# Fitting a minibinder to a PadR regulator

The surface we are covering belongs to the PadR N-terminal domain-containing transcription regulator from the Terrabacteria group. It runs from helices studded with aromatic side chains, across a pair of arginine-bearing strands, to a loop containing glycine and proline.

Here is the target: MSPEYLAQQGCLCYIAAVPADGLVSQMRRGALEYCVMALIVKTPRYAFDLIEALGTTGLLTTEGTLYPLLSRLRRDGLVKTEWRESTDGPPRRYYELTGEGRRALAAFRSEWASFRGAVDGILQEGTKA

And here is our starting binder, 72 residues in three helices: SGRAVREMKRLMEKQLGFLERKKRRGEEITEKDVREVIVMFYEQLYDKRDELTVEEIRELADEILEKIEEIV

A model of the two together, with the target as the first chain:
Amino acid sequence: MSPEYLAQQGCLCYIAAVPADGLVSQMRRGALEYCVMALIVKTPRYAFDLIEALGTTGLLTTEGTLYPLLSRLRRDGLVKTEWRESTDGPPRRYYELTGEGRRALAAFRSEWASFRGAVDGILQEGTKA
Amino acid sequence: SGRAVREMKRLMEKQLGFLERKKRRGEEITEKDVREVIVMFYEQLYDKRDELTVEEIRELADEILEKIEEIV
Repeated sequence: MSPEYLAQQGCLCYIAAVPADGLVSQMRRGALEYCVMALIVKTPRYAFDLIEALGTTGLLTTEGTLYPLLSRLRRDGLVKTEWRESTDGPPRRYYELTGEGRRALAAFRSEWASFRGAVDGILQEGTKA
Repeated sequence: SGRAVREMKRLMEKQLGFLERKKRRGEEITEKDVREVIVMFYEQLYDKRDELTVEEIRELADEILEKIEEIV
């Protein structure tokens, strides 16, 4: 599969289209925002860096799903961006958490442990002998 | 808008310039180099989507791919 086919698919599917609303897709999108924020909390990252980091997790099904997510984080004031020149690459747009972003991530971390425990507990009920 | 199209073309020139300089130095343009250029351009294309028509988006996306093919 050629690079231009993949790029065209990502561009056409995600720039102009509304995402399909499957249950798994909705759950993935809801958590993915906070996963992105966690990846940049200690150091700024650019989109390609995030795609590579998330690619190993299976949370990112296509590269194009990241663009709407990053755009929403910026519009909601949770991240800010800065262009940086590079000697060994193209200029890159780095994403960094704002103060509001840091507070949102902390709140999510606090609630996630309780939420996950509750959901896992219920989902395990069907497996008891 | 015409402004958004010009901004995207300016960005395209910068992204292609990276690849062109690498080629002029006799260095191999890798698949990773190409993917990074495409990802960053499409990120910006999405970011400006409300300022562009669907036709402009398609034309810009096609243009950078065509020019990458010419370089690589």

Every structure and effect I describe is a model's prediction, and none has been checked by experiment.

The binder's second helix makes most of the contacts, lying across target F48, Y67 and R93. Its first helix meets target W83 and the loop around P90, while its third sits near target I15. Each candidate carries script-chosen edits to the running best and is compared with it.

## The central helix and its neighbours

We begin with M40E+Y42H, both on the second helix. Binder M40 rests against target W83 and R92, and binder Y42 against target A7, C11 and Y67. If these edits are made, the binder is predicted to bind better, so we carry both forward.

The binder shifts, and its E40 hydrogen-bonds to the backbone of target A47 and F48, while its H42 keeps the contact with target Y67. A carboxylate suits the exposed amide groups at the start of a helix, which may explain the gain, though either edit could contribute.

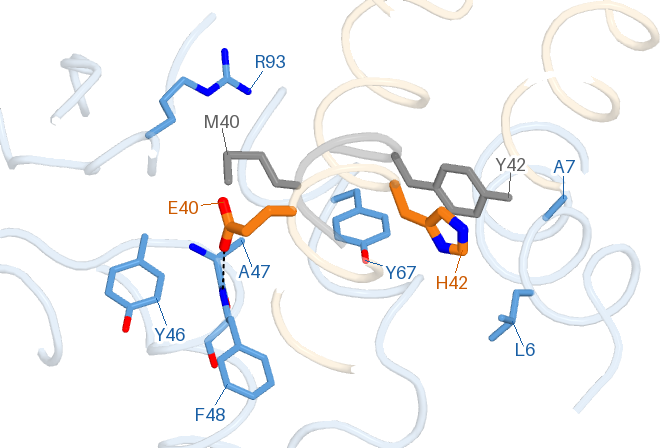
M40E+Y42H near target Y46, A47, F48 and Y67, with old side chains gray, new ones orange and target residues blue. Only one of the repeated predictions is pictured each time, with dashes for its possible hydrogen bonds; the text counts only contacts that most of the models share.

Next is R21N+E36F. Binder R21, on the first helix, grazes target S86 and G89; binder E36 touches target F48 and P90 and forms a salt bridge with R92. This form is expected to grip less tightly. Binder N21 has no lasting contact, and F36 lies among target Y46, F48, P90 and R92 in a shifted pose. Perhaps that packing cannot repay the lost salt bridge and binder L11's separation from target W83.

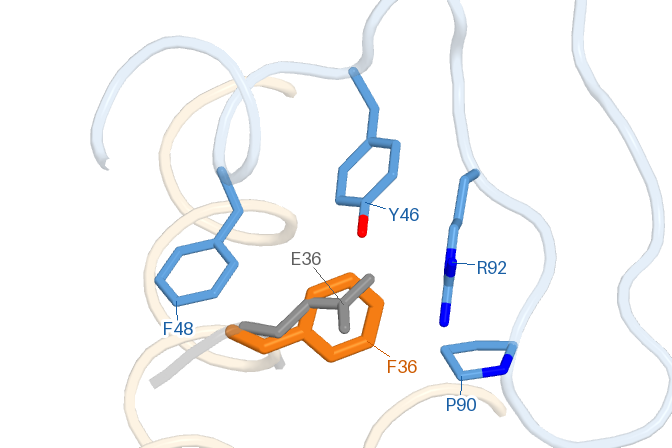
E36F beside target Y46, F48, P90 and R92.

In Q44D+A61L, binder Q44 starts against target W83, and A61, on the third helix, against target A7. The variant is modelled as affinity-preserving, and we leave it behind. Binder D44 adds a salt bridge to target R93, L61 only brushes target G10, and E40 loses its bond to target A47. Gains and losses may cancel.

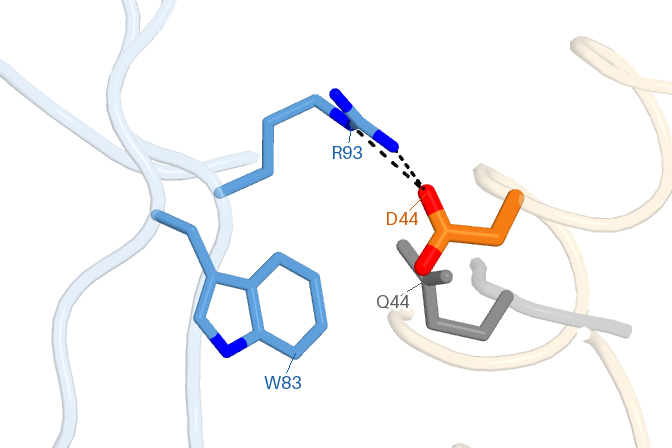
Q44D beside target W83 and R93.

Now take K32R+E43N. Binder K32 touches target F48 and pairs with E52. Binder E43 sits against target A47 and Y67, pairs with R93 and hydrogen-bonds to Y95. My read of the prediction is a probable gain in affinity, and both edits join the running best.

Binder R32 keeps the lysine's partners, and N43 keeps the bond to target Y95 without the salt bridge. The pose shifts, and binder Q44 now bonds to target R93. A shorter, neutral side chain at 43 may seat the helix better, but we cannot separate the edits.

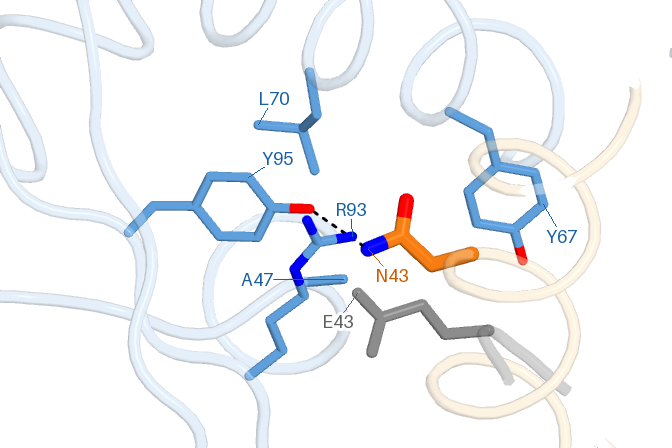
E43N among target A47, Y67, R93 and Y95.

Consider R35W+E40L. Binder R35 contacts target Y5 and F48 and pairs with E63, while binder E40 holds the backbone of target A47 and F48. With these edits, predicted binding is far worse. No reliable pose emerges, so I can only reason from chemistry: tryptophan cannot make that salt bridge, and leucine's side chain cannot accept hydrogen bonds.

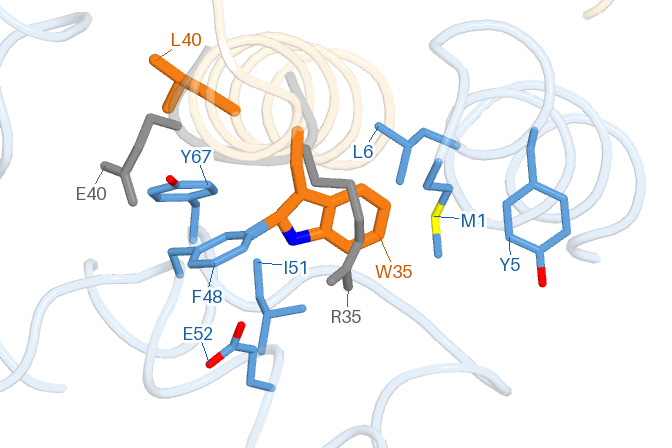
R35W+E40L with target Y5, F48, I51 and E52.

H42L changes a binder histidine lying against target Q9 and Y67. The H42L form is computed to grip about as tightly, so histidine stays. Leucine touches target C11 and Y67. All the side chains tried here reach Y67, which suggests some freedom at this position.

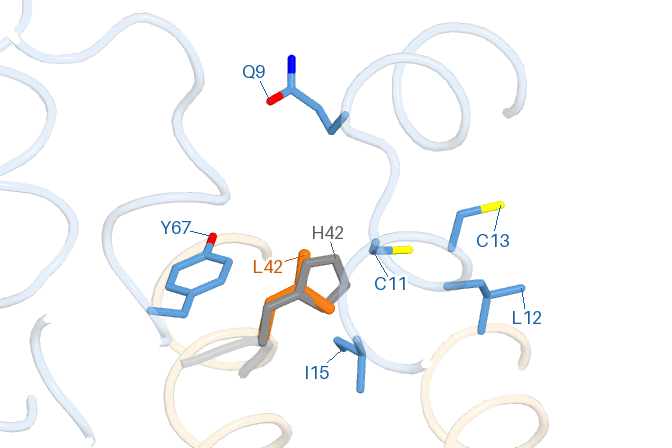
H42L near target Q9, C11 and Y67.

E36Y replaces the binder glutamate that touches target F48 and P90 and pairs with R92. This variant is predicted to lower affinity. Tyrosine adds packing with target Y46 and hydrogen-bonds to R92, but binder Q15 loses its bond to the backbone of target P91. As with phenylalanine, the ring seems to bring too little in exchange for the charge.

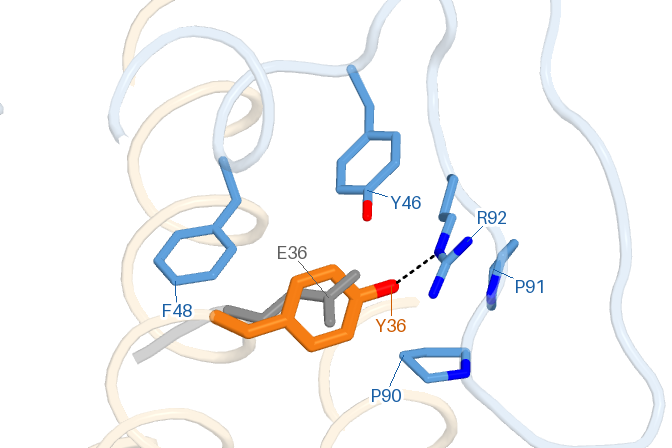
E36Y among target Y46, F48, P90, P91 and R92.

## The ends of the central helix

E31M sits near the start of the second helix, where binder E31 touches target M1. Going by the model, there is probably no real difference in affinity, and we keep E31. Methionine finds no stable partner, suggesting that this peripheral contact matters little.

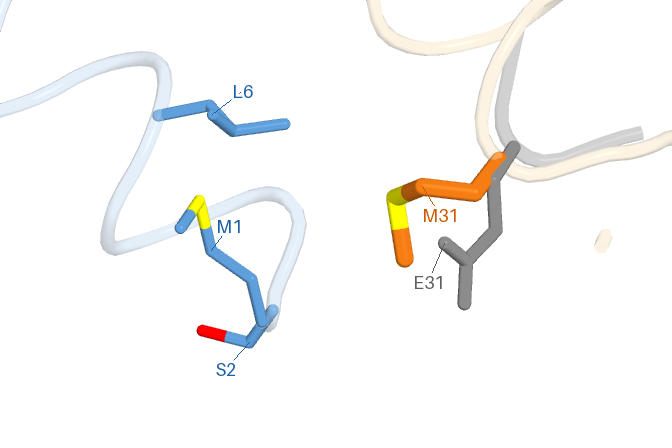
E31M near target M1, S2 and L6.

At the other end we have Y46Q+R49K. The binder's Y46 lies on target Y67, P68 and S71, and its R49 is near another positive charge, target R75. Make these edits, and the binder is expected to bind worse. Binder Q46 retains target Y67 and P68 but loses S71, while binder K49 has no persistent contact. Losing the broad ring may outweigh any relief from repulsion.

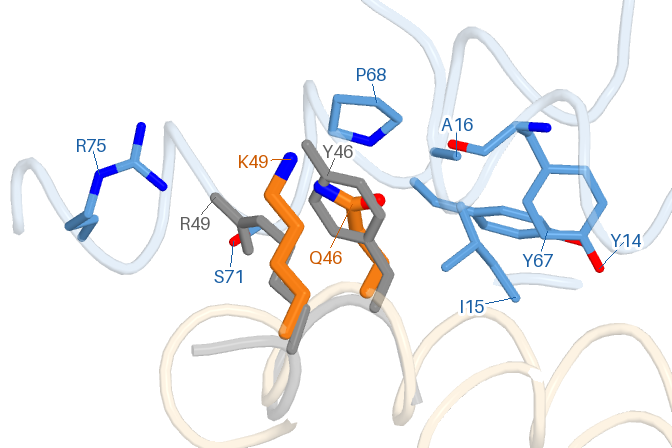
Y46Q+R49K near target Y67, P68, S71 and R75.

## The target's loop and strands

E36W again replaces the binder glutamate beside target F48, P90 and R92. The E36W form is predicted to grip more tightly, and it becomes the running best.

Tryptophan touches target Y46, F48, P90 and R92, and extends to D88 and G89 in the loop. Neither phenylalanine nor tyrosine reaches those loop residues. All three rings give up the salt bridge, so my inference is that only the largest covers enough surface to make the trade worthwhile.

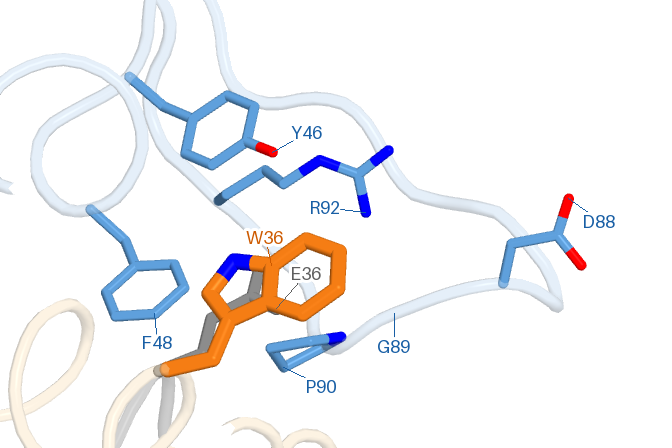
E36W among target Y46, F48, D88, G89, P90 and R92.

Then comes K14R+E40N. Binder K14, on the first helix, pairs with target E85 and touches P91; binder E40 bonds to the backbone of target A47 and F48. The variant is modelled as sharply affinity-lowering. Its placement is too uncertain to show contacts. Asparagine may lack the reach and charge for that backbone site, although K14R could share the blame.

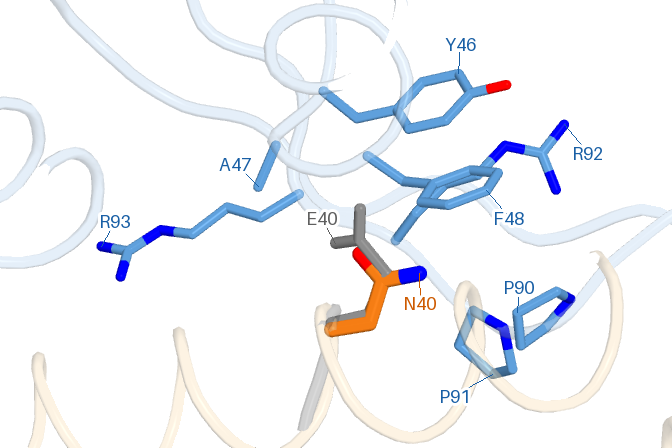
E40N, laid onto the earlier design's pose, near target Y46, A47, F48 and R92.

In F18Q+Q44L, binder F18 starts out covering target D88, G89 and P90, while binder Q44 touches target W83 and hydrogen-bonds to R93. My read is a probable large loss in predicted affinity. The model cannot place this binder with confidence. Plausibly, it misses the ring against the loop, the polar bond to the strand, or both.

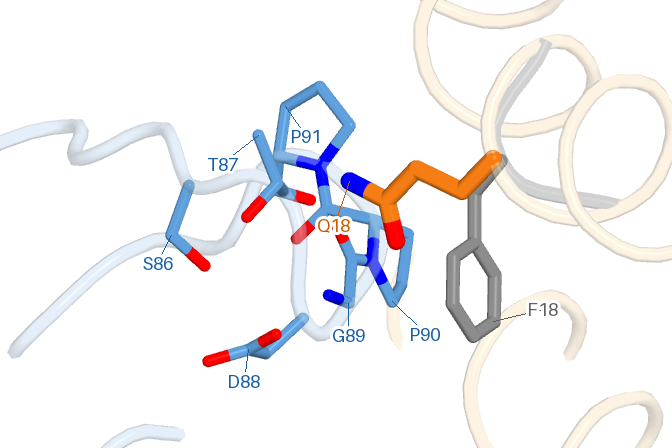
F18Q, laid onto the earlier design's pose, beside target D88, G89 and P90.

Q15N+D47E shortens one side chain and lengthens another. Binder Q15 touches target P90 and P91 and bonds to the P91 backbone; binder D47 bonds to target S71 and pairs with R74 and R93. If we make both edits, computed binding is about equally good, and neither is kept. Binder N15 loses the backbone bond, while E47 retains both salt bridges and swaps target S71 for Y95, perhaps balancing things out.

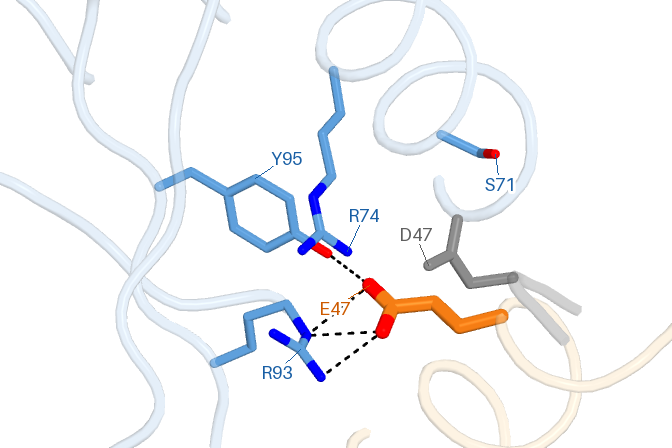
D47E among target S71, R74, R93 and Y95.

L11R+D47E changes binder L11, which leans on target W83, together with that same aspartate beside target S71, R74 and R93. This form is expected to grip far less tightly. Binder R11 lands near target R93, binder E47 pairs with R93 alone, and the first helix loses contacts with target P90 and P91. Since D47E is tolerated alongside Q15N, I suspect repulsion between the arginines and the lost leucine packing.

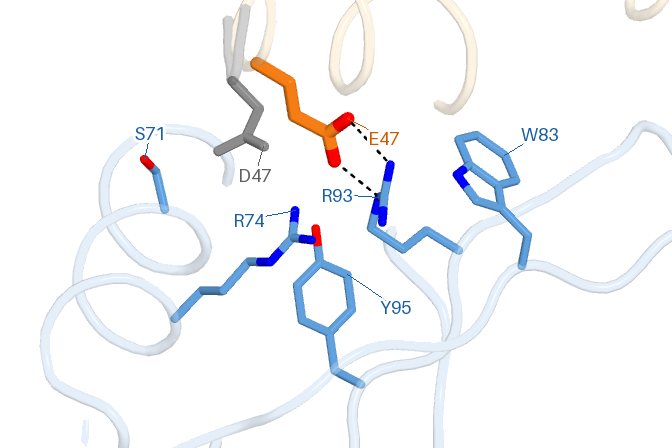
D47E with target S71, R74, W83, R93 and Y95.

L11R+Q15N alters the binder residues touching target W83 and the P90–P91 stretch, respectively. The prediction marks this variant as affinity-lowering. Binder R11 again approaches target R93, N15 only skims the prolines, and Q44 and D47 lose polar contacts. L11R is common to both setbacks, which strengthens the suspicion, although we have not seen it alone.

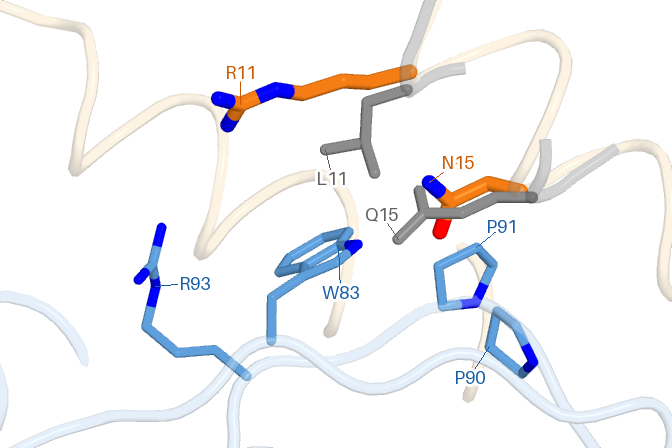
L11R+Q15N near target W83, P90, P91 and R93.

## The surface around target F48

Turn to R35Q+R58M. Binder R35 lies on target F48 and pairs with E63, and binder R58, on the third helix, touches target L12. Here I read the model as showing a probable steep drop in affinity. There is no dependable pose to inspect. Losing the salt bridge is a plausible cause, but R58M may also matter.

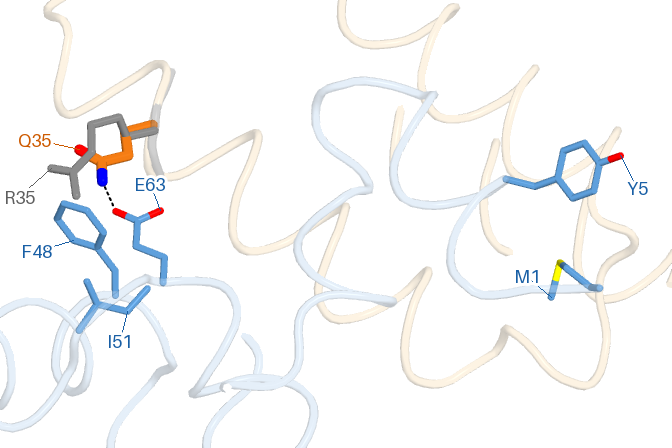
R35Q with target Y5, F48, I51 and E63.

W36E+N43E restores two starting residues. Binder W36 spans target Y46, F48 and the loop, while binder N43 touches target A47 and Y67 and bonds to Y95. With both reversed, the binder is predicted to bind far worse. Salt bridges to target R92 and R93 return, but the pose shifts and several loop contacts disappear. Fit appears to count for more here than extra charge pairs.

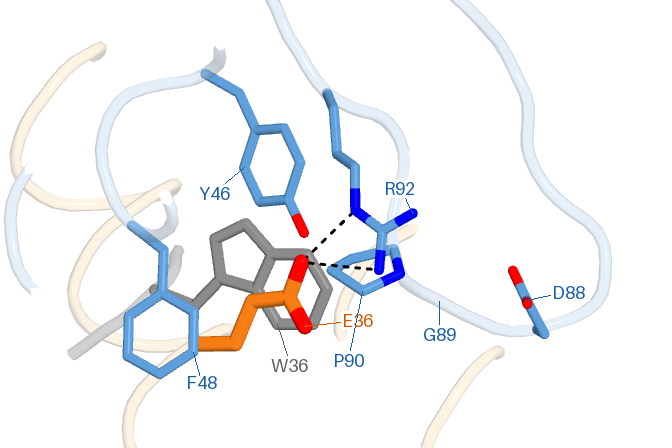
W36E among target Y46, F48, D88, G89, P90 and R92.

R35L+L65Y replaces the binder arginine beside target F48 and E63, along with a third-helix leucine that grazes target L6 and G10. This form has a much weaker computed grip. Binder L35 touches target L6 and F48 without a salt bridge, and binder Y65 makes no consistent contact. Every replacement of R35 accompanies a large loss, suggesting that its charge matters, though each comes with a second edit.

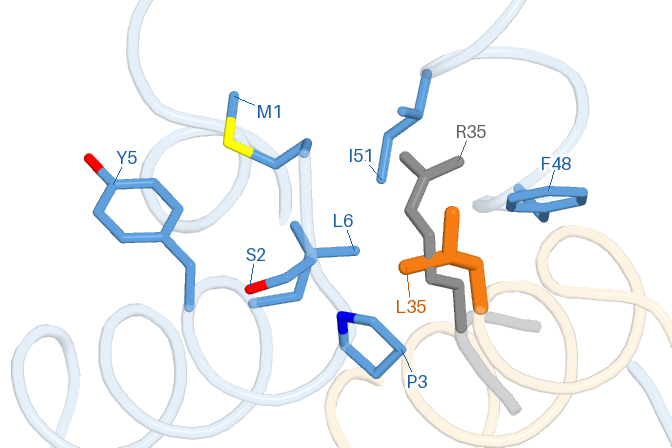
R35L near target Y5, L6, F48 and I51.

In R21E+V39F, binder R21 starts at the fringe of target S86 and G89, and binder V39 nestles among target A47, F48, I51 and Y67. The variant is predicted to reduce affinity. Binder E21 has no settled partner, while F39 reaches target E63 but leaves A47 and Y67. The ring may be too bulky for valine's niche, though the charge reversal could contribute.

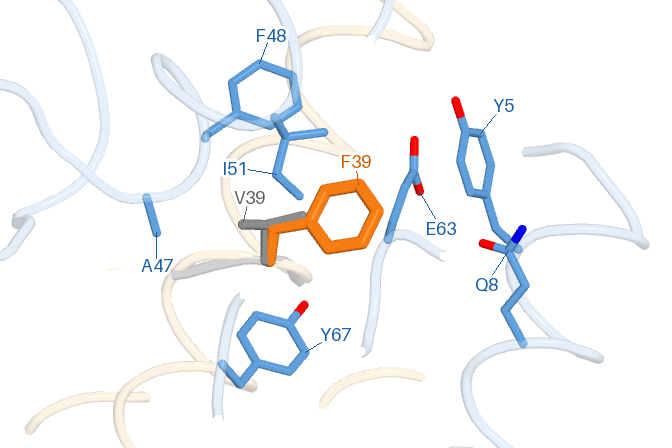
V39F among target A47, F48, I51, E63 and Y67.

## The whole interface

The overall best carries K32R+E36W+M40E+Y42H+E43N. It is predicted to bind far better than the start, with a confidently modelled interface.

Its sequence is: SGRAVREMKRLMEKQLGFLERKKRRGEEITERDVRWVIVEFHNQLYDKRDELTVEEIRELADEILEKIEEIV

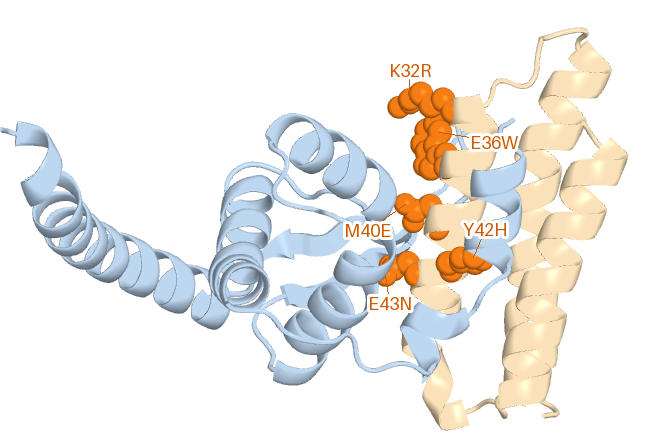
The whole final complex, with the target pale blue, the binder pale orange and side chains that differ from the start as orange spheres.

So what does this target want? On the binder's central helix, the predictions favor arginine at 35 facing target E63, tryptophan at 36 reaching the loop, compact valine at 39, and glutamate at 40 meeting the backbone of target A47 and F48. Further along, they favor asparagine at 43, a polar partner for target R93 at 44, tyrosine at 46 and an acid at 47. On the first helix, they favor leucine at 11 against target W83 and phenylalanine at 18 against the loop. Of these preferences, only tryptophan's rests on a single-edit comparison.

Binder positions 31 and 42 look more forgiving. The predictions discourage smaller aromatic rings at 36, bulk at 39, neutral replacements at 35 or 40, and a positive charge at 11 beside target R93.